# Nanobody design against a Schaedlerella helix-turn-helix protein

The target is a helix-turn-helix domain-containing protein from Schaedlerella.

Target sequence: MQALIRKAEMDYCRSVRTLSRTNSRNTLVKRCKNMVYQQLHSRITSKDLAEQLEVSQSYLSRLFVREEGMKLTNYIAHVKIEAAKKKLLYTRDSYEEIAYALGFSTQSHFGQVFKKYAGMTPGQYQKLYRN

Starting nanobody, numbered sequentially along its chain: QVQLQESGGGLVQAGGSLRLSCAASGSGRPMDVMGWYRQAPGKLRELVAAINIGGKTAYADSVKGRFTISRDNAKNTVYLQMNSLKAEDTAVYYCNAQRFVGGVLQAYWGQGTQVTVSS

A model of the two together, with the target as the first chain:
């Protein structure tokens, strides 16, 4: 009698399960990602993160790939480059100042990593996004 | 509200061509930057090409010489002409559009369109 009501209820349940499946449910990985954001200013490594989380580096690395579909080292670089994009748009910092603020040892290395993850040089990015 | 509508994806043989389109509606004026990103399974979403309101462009090294980005500001639409397609170009292609609102860059994404290059 109420087949349409039951179908709508089942469709809602599927939607909730789908949303849950797209979110990380592993608290260790969630904590790891938060720590990366909190420590952007430093030269942070997967070893440092594993030590702070009190797990082995190999365990953290495997777990991160399983849950996020990418290597933790690539994730760290990606987060740093997204922060660099904001600094390029909203501050007057030089490329050297940005590199240092994000834990890179040289402007040259910063430029290489920026191009790898942003697909263009810092200068190209500024020209494209600054009006 | 800004909404992006993509079209032009599909299945094509290696060496072939496709043209992607993406129209931005609800803005009232041209977007400051428009472009295309792509994501293959197990990989990060990566820039393919971007173009600003003044016509300056940037391309990923992997597509330079094969892909051409263009835009029509009056239609608030970005195009990607993809020539000499290779199997490694297979991915979901996402339209991206960005504008400054109150001095802050706001980003909008399309739902993505599948491009599959068969050998």
């Amino acid at each position: 009698m109420q087949a349409l009501i039951r179908k709508a209820e089942m469709d809602y349940c599927r939607s909730v399960r789908t949303l849950s499946r797209t979110n990380s449910r592993n608290t260790l990985v969630k904590r790891c990602k938060n720590m990366v954001y909190q420590q952007l200013h430093s030269r942070i490594t997967s070893k440092d993160l594993a030590e702070q989380l009190e797990v082995s580096q190999s365990y953290l690395s495997r777990l991160f790939v399983r849950e996020e579909g990418m290597k933790l080292t690539n994730y760290i670089a990606h987060v740093k480059i997204e922060a660099a994009k904001k600094k390029l748009l909203y501050t007057r910092d030089s490329y050297e100042e940005i590199a240092y603020a994000l834990g890179f040892s040289t402007q040259s290395h910063f430029g290489q990593v920026f191009k790898k993850y942003a697909g263009m040089t810092p200068g190209q990015y500024q020209k494209l996004y600054r009006n | 509200q800004v909404q992006l509508q993509e079209s032009g994806g599909g299945l094509v043989q290696a060496g072939g061509s496709l043209r992607l389109s993406c129209a931005a509606s609800g803005s009232g004026r041209p977007m400051d930057v428009m472009g295309w990103y792509r994501q293959a399974p197990g990989k990060l979403r990566e820039l393919v090409a971007a173009i600003n309101i003044g016509g300056k462009t940037a391309y990923a090294d992997s597509v330079k010489g094969r892909f051409t980005i263009s835009r029509d500001n009056a239609k608030n639409t970005v195009y990607l002409q993809m020539n000499s397609l290779k199997a490694e170009d297979t991915a979901v292609y996402y339209c991206n559009a960005q504008r400054f609102v109150g001095g802050v860059l706001q980003a909008y994404w399309g739902q993505g369109t599948q491009v599959t290059v068969s050998s």

All structures and outcomes here are computed rather than measured, so each statement about binding is a prediction drawn from a modelled interface.

## CDR1 and CDR2 beside target K127 to Y129

Trial 1. Binder K56, in CDR2, only grazes target K127 and L128. What does the replacement K56R do?

Prediction: Computed binding holds about level. R56 rests against target K127 in a shifted pose, where the binder gains some contacts and loses others, perhaps an even trade. The starting design remains the parent sequence, the best so far, on which the next trial builds.

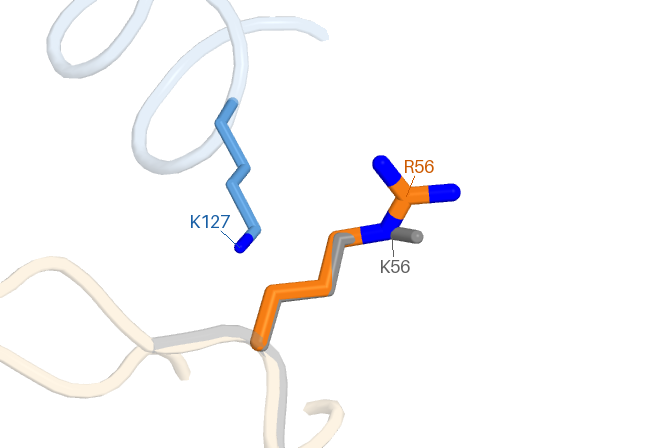
K56R beside target K127, with the old binder laid onto the new pose, the old side chain gray, the new one orange and target residues blue. Here and below, any dashes link polar atoms that lie close in one sampled model; only those that persist from model to model count as bonds in the text.

Trial 2. Binder V33 lies against target Y129, while I51 and G103 skim target L128 and Y90 respectively. How do V33I, I51L and G103L fare together?

Prediction: Computed binding goes down, and the parent sequence stays. The new residues touch much what the old ones do, but the pose moves, separating binder L44 from target M70 and loosening binder N52 against L128. Added bulk may nudge the binder aside, though no single replacement can be blamed.

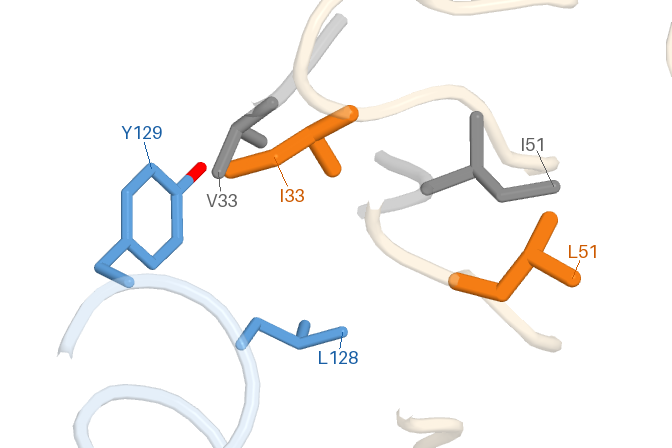
V33I and I51L with target L128 and Y129.

## CDR3 and its neighbouring loops

Trial 3. In CDR3, binder F100 leans on target Y129. What follows from F100W?

Prediction: Computed binding goes up, and F100W enters the parent sequence. W100 contacts target L89, Y90, R130 and N131 and forms a hydrogen bond to the Y129 backbone. Tryptophan has a broader ring system than phenylalanine and adds an NH donor. That combination probably outweighs the loss of the hydrogen bond between binder Q98 and target Y129.

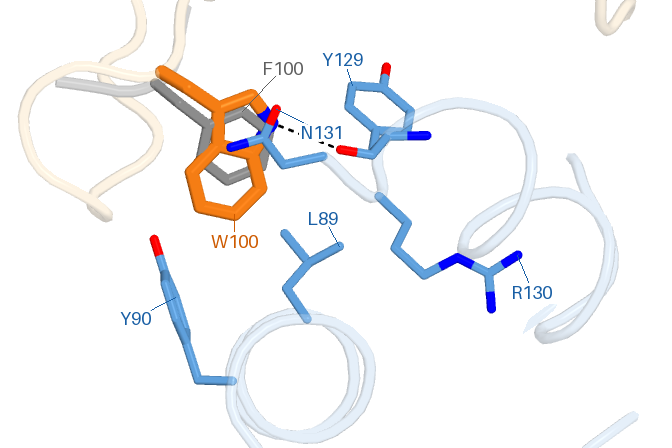
F100W among target L89, Y90, Y129, R130 and N131.

Trial 4. Binder A50 brushes target L128 and Y129, and A58 sits against target M120. Binder L105 touches target Y129 and makes a backbone hydrogen bond to Y90. What happens with A50I, A58F and L105S?

Prediction: Computed binding goes down sharply, so none is kept. The variant has no reliable pose from which to read contacts. Large side chains may not fit where the alanines sit, or serine may give up useful nonpolar surface.

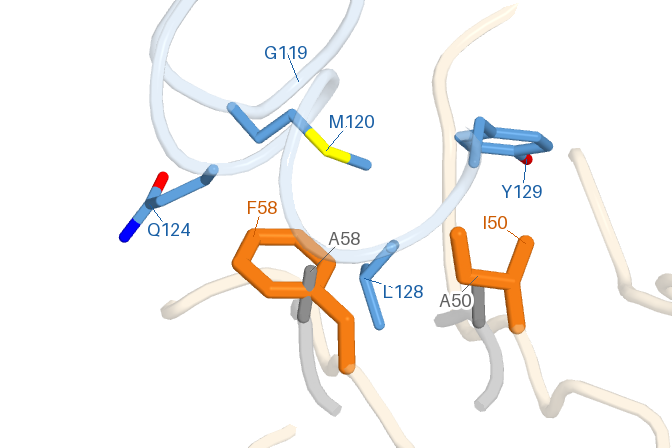
A58F and A50I with target G119, M120, Q124, L128 and Y129.

Trial 5. Binder W100 spans target L89, Y90, R130 and N131 and bonds to the Y129 backbone, while G103 and V104 just reach target Y90. What comes of W100K, G103A and V104L?

Prediction: The set is dropped, as computed binding goes far down. The pose shifts, none of the new residues holds a steady target contact, and binder K56 slips off target K127. Losing the tryptophan ring is the likeliest cause, since a flexible, charged lysine offers no similar flat surface, but the other replacements may contribute.

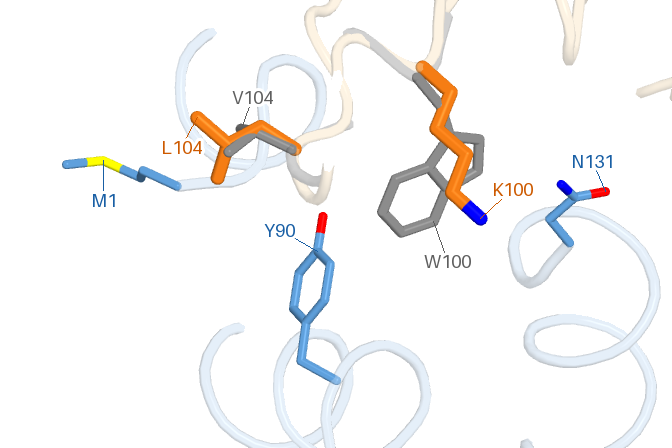
W100K and V104L with target M1, Y90 and N131, the old binder laid onto the new pose.

Trial 6. Binder V33 presses on target Y129, and V104 lightly touches target Y90. How does the design respond to V33R and V104S?

Prediction: Computed binding goes down steeply, leaving the parent sequence as it is. No dependable pose emerges. A long, charged arginine plausibly fits poorly in the space of a small valine, although its effect cannot be separated from that of V104S.

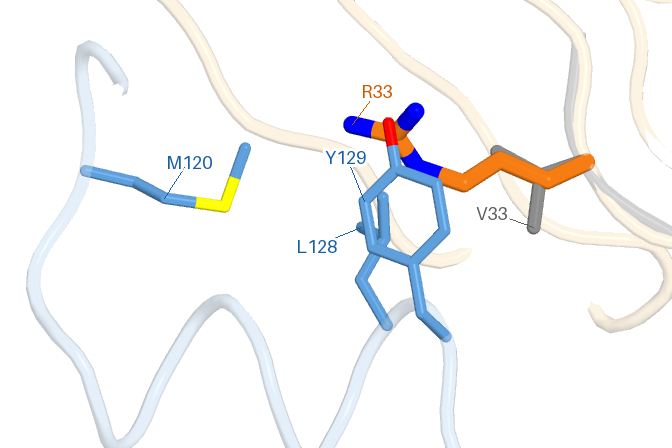
V33R with target M120, L128 and Y129, the variant laid onto the earlier design's pose.

Trial 7. In CDR2, binder N52 nestles against target L128 and hydrogen bonds to its backbone. What does N52T do alone?

Prediction: This replacement sends computed binding far down, and N52 stays. The variant cannot be placed on the target with confidence. Threonine is also polar, but it is shorter and branches near the backbone, so it probably cannot reproduce the reach and geometry of the asparagine amide.

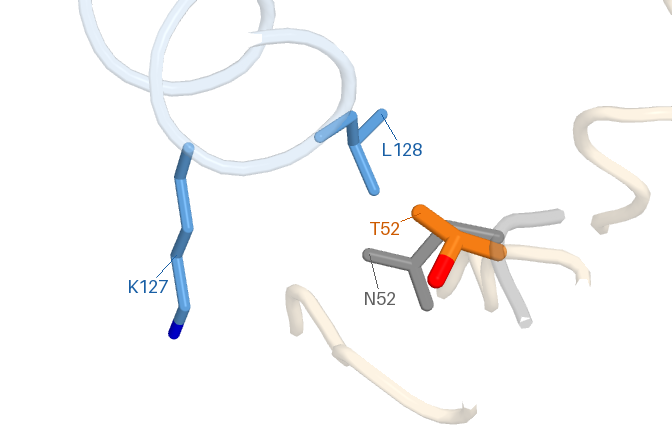
N52T next to target K127 and L128.

Trial 8. Binder Q98 lies against target Y129, whereas Q106 has no lasting contact with the target. What is the effect of Q98S and Q106Y?

Prediction: Computed binding goes up, and both replacements join the parent sequence. S98 only grazes target Y129, and Y106 makes no steady contact, so the contacts do not explain the gain. An effect on the shape of CDR3 is possible, from either replacement or both.

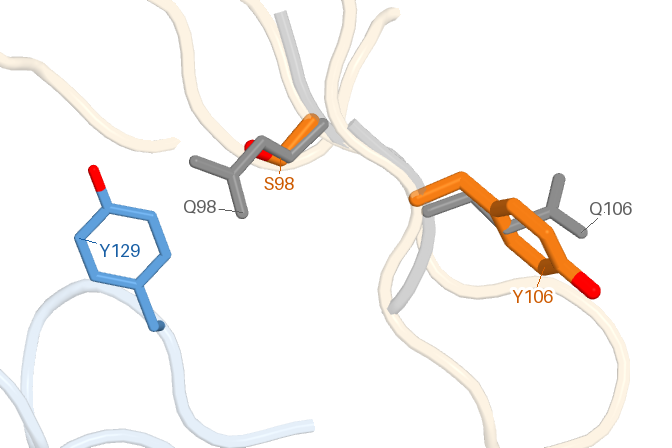
Q98S and Q106Y with target Y129.

## The rim of the interface

Trial 9. Binder I51 has a glancing contact with target L128, as V104 does with target Y90. Where do I51Y and V104I lead?

Prediction: Computed binding goes down a long way, and neither is carried forward. Both positions stay marginal. Elsewhere, binder Y37 gains a hydrogen bond to target Y129 and A50 meets L128, but binder L47 leaves G119, W100 leaves L89, and N52 loses a bond to the K127 backbone. Position 51 usually points into the nanobody fold, so a tyrosine there might distort the binding surface.

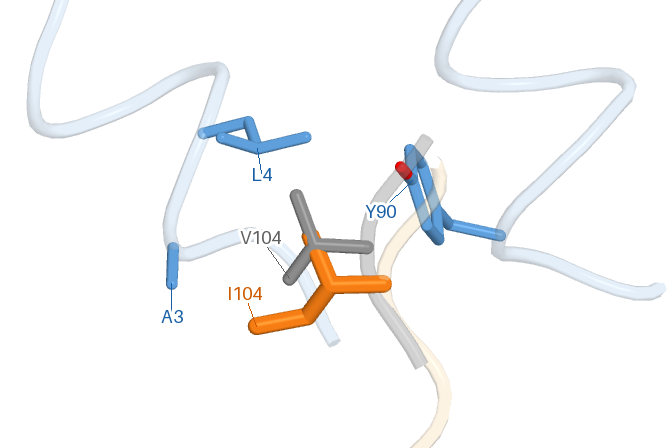
V104I with target A3, L4 and Y90.

Trial 10. Binder G28 and D32, in CDR1, make no steady target contact, and K56 skims target K127 and L128. What do G28D, D32N and K56R do together?

Prediction: With these, computed binding goes up, and the parent sequence takes all three. R56 settles against target K127 and L128, despite the like charge of K127, while binder N52 loses its bond to the K127 backbone. K56R alone makes little difference in trial 1, so the gain may depend on the CDR1 replacements or on the altered parent sequence.

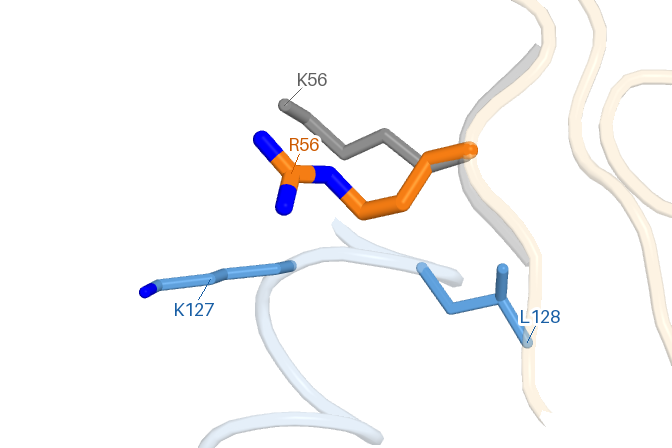
K56R with target K127 and L128.

Trial 11. At the base of CDR3, binder N96 just reaches target Y129. How does N96Q fare?

Prediction: Computed binding goes down, so N96 is retained. Glutamine carries the same amide on a longer side chain, yet still only brushes target Y129, and binder L44 loses its contact with target Y117. The extra length may disturb how the framework sits on the target.

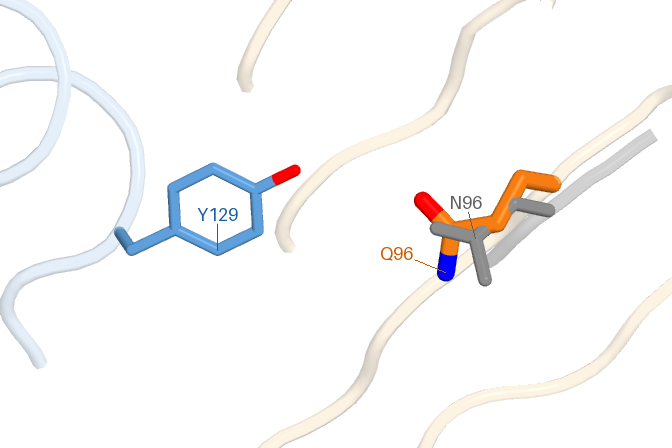
N96Q near target Y129.

Trial 12. Binder A58 rests on target M120, while Y59 and G103 graze target G119 and Y90 respectively. What results from A58M, Y59H and G103E?

Prediction: The parent sequence stands, because computed binding goes down. M58 touches target Q124 as well as M120, H59 has no steady contact, and E103 stays at the fringe of Y90. The wider reach of methionine evidently does not secure a gain, and the contacts do not show which replacement is costly.

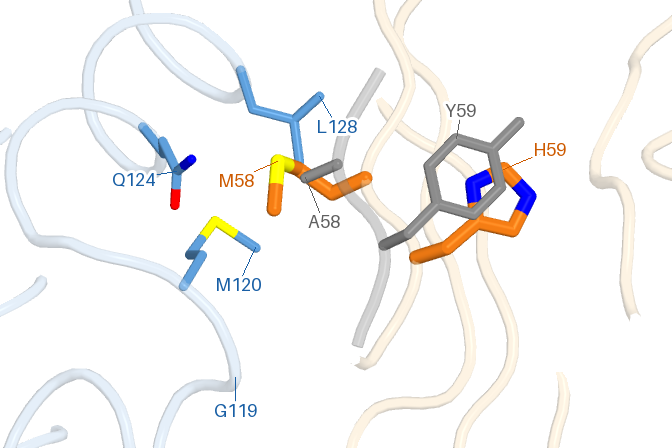
A58M and Y59H with target G119, M120, Q124 and L128.

Trial 13. Binder Y59 makes only faint contact with target G119. What happens with Y59W alone?

Prediction: Computed binding goes down, and the tyrosine stays. W59 engages target G119 no more closely, while binder R56 loses its packing against target L128. The larger ring may unsettle CDR2 without finding any new target surface to cover.

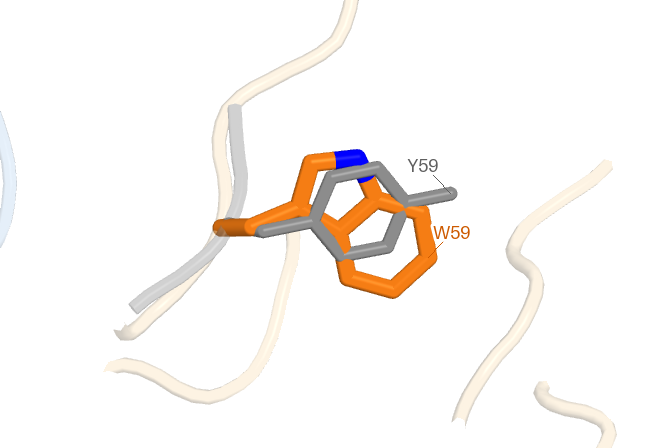
Y59W, with no target residue close enough to be drawn.

## The loops facing target Y90 and L128

Trial 14. Binder V33 sits against target L128 and Y129, T57 brushes L128, and L105 makes a backbone hydrogen bond to target Y90. What do V33L, T57I and L105F bring?

Prediction: Computed binding goes down heavily, and the set is discarded. L33 keeps the valine's partners, I57 makes a backbone hydrogen bond to target K127, and F105 meets L89 but lacks the bond to Y90. The pose shifts, and binder L44 trades target M70, N74 and Y117 for K116. The larger side chains may together lever the framework off its patch.

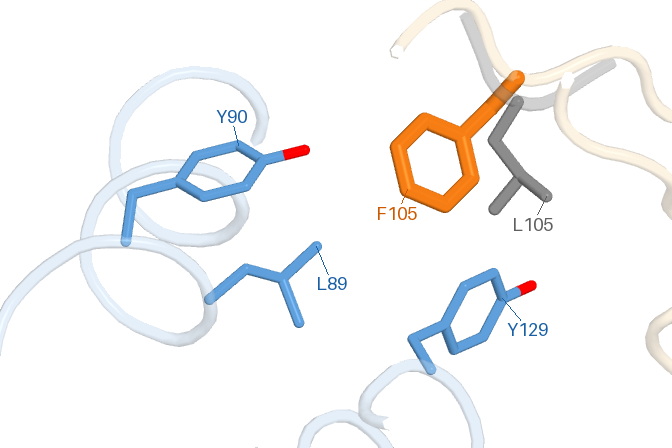
L105F with target L89, Y90 and Y129, the old binder laid onto the new pose.

Trial 15. Binder V104 lies at the edge of target Y90. What does V104M change?

Prediction: Computed binding is essentially unchanged, and the parent sequence keeps V104. M104 lies against target D11 and Y90. These added contacts may be too exposed to repay the cost of holding a flexible methionine still.

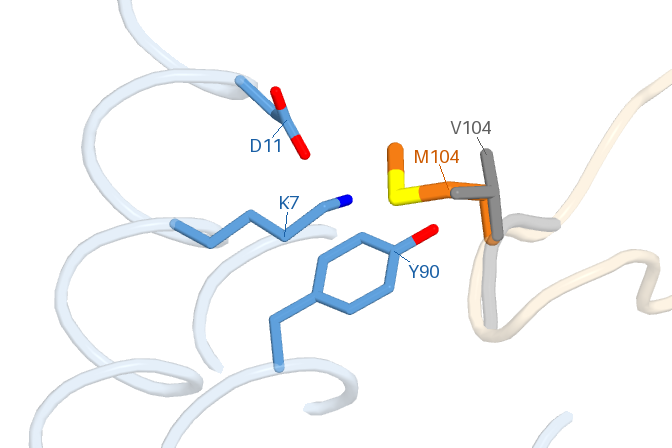
V104M with target K7, D11 and Y90, the old binder laid onto the new pose.

Trial 16. Binder A50, N96 and G103 lightly touch target L128, Y129 and Y90 respectively. How do A50G, N96L and G103M turn out?

Prediction: Computed binding goes far down, and none is adopted. M103 presses on target Y90, while G50 and L96 remain marginal. In a shifted pose, binder Y37 and L47 find new contacts around target G119 and Q124, but L44 leaves M70, N74 and Y117. As in trial 14, losing that framework patch may outweigh the gains.

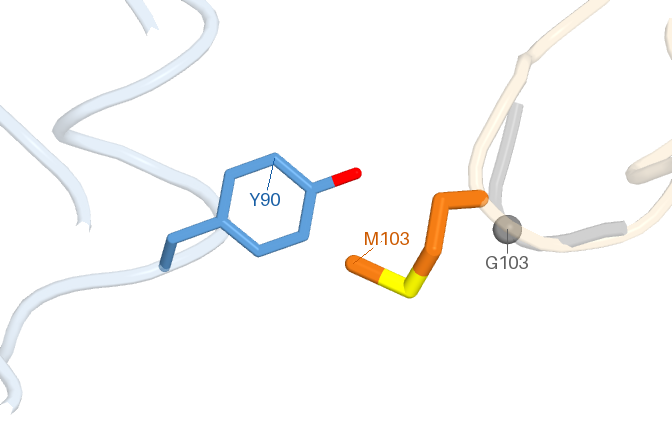
G103M with target Y90, the old binder laid onto the new pose.

Trial 17. Binder W100 covers target L89, Y90 and N131 and bonds to the Y129 backbone, while its neighbours R99 and V101 have no steady target contact. What follows from R99E, W100F and V101I?

Prediction: Computed binding goes down, so the parent sequence is unaltered. F100 merely skims target Y90, Y129 and N131, without the hydrogen bond, and E99 and I101 do not engage the target. Trial 3 points to the loss of tryptophan as the likely cause, though the charge reversal at 99 could also matter.

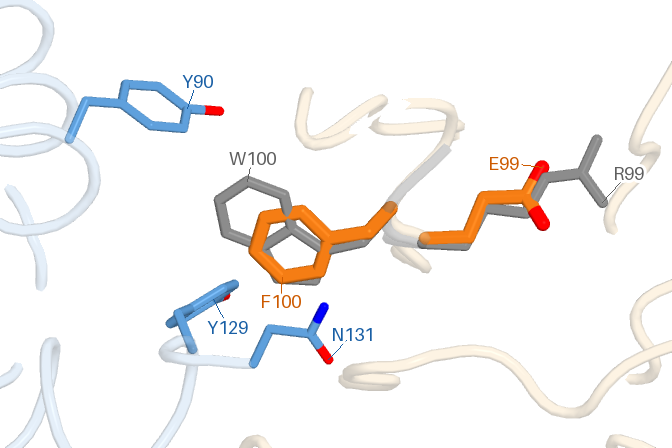
W100F and R99E with target Y90, Y129 and N131, the old binder laid onto the new pose.

Trial 18. Binder R56 lies along target K127 and L128, while Y59 and N96 graze target G119 and Y129 respectively. What is the effect of R56P, Y59M and N96S?

Prediction: These replacements take computed binding down and are not kept. P56 scarcely reaches the arginine's partners, M59 still only grazes G119, and S96 has no steady contact. Proline removes a long side chain and constrains the backbone, which may account for part of the decline.

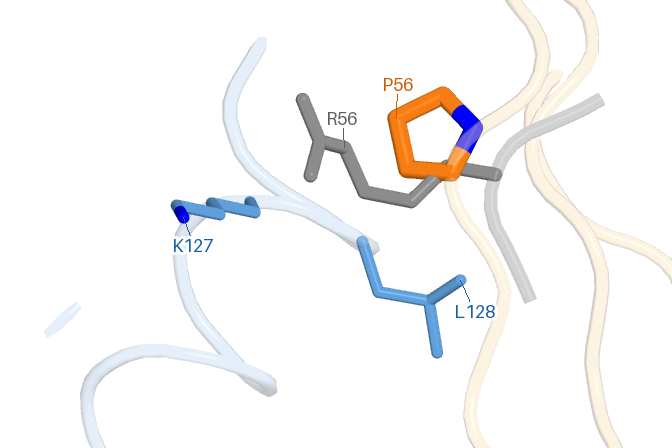
R56P with target K127 and L128.

## The interface as a whole

The best design is the parent sequence reached in trial 10, carrying G28D, D32N, K56R, Q98S, F100W and Q106Y. Its computed binding is far above that of the start, and its interface is predicted with confidence.

Final sequence: QVQLQESGGGLVQAGGSLRLSCAASGSDRPMNVMGWYRQAPGKLRELVAAINIGGRTAYADSVKGRFTISRDNAKNTVYLQMNSLKAEDTAVYYCNASRWVGGVLYAYWGQGTQVTVSS

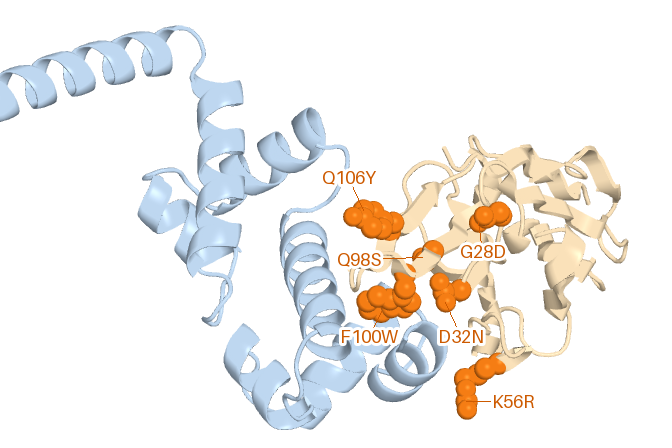
The whole final complex, with the target pale blue, the binder pale orange and the side chains that differ from the start as orange spheres.

The predictions favor tryptophan at binder position 100, where a broad ring covers target L89, Y90 and N131 and a hydrogen bond reaches the Y129 backbone. It is the only gain traced to a single replacement. They also favor asparagine at 52, bonded to the backbone of target L128, where even threonine is a poor substitute.

Around these, the favored design has a compact valine at 33 against target L128 and Y129, a small alanine at 58 against M120, and an arginine at 56 along K127 and L128. Binder L105 supplies a backbone hydrogen bond to target Y90. Support for these choices, and for S98, Y106, D28 and N32, comes from grouped replacements.

In the framework, nonpolar L44 meets target M70, N74 and Y117, L47 meets target G119, and acidic D61 forms a salt bridge with target K115. No trial replaces these binder residues, so their value is inferred from contacts.

The predictions argue against combinations that add bulk at binder positions 33, 50, 51 or 58, and against replacing Y59 or N96 with the residues tried. They favor keeping W100, N52 and the framework contacts in place over adding contacts at the rim.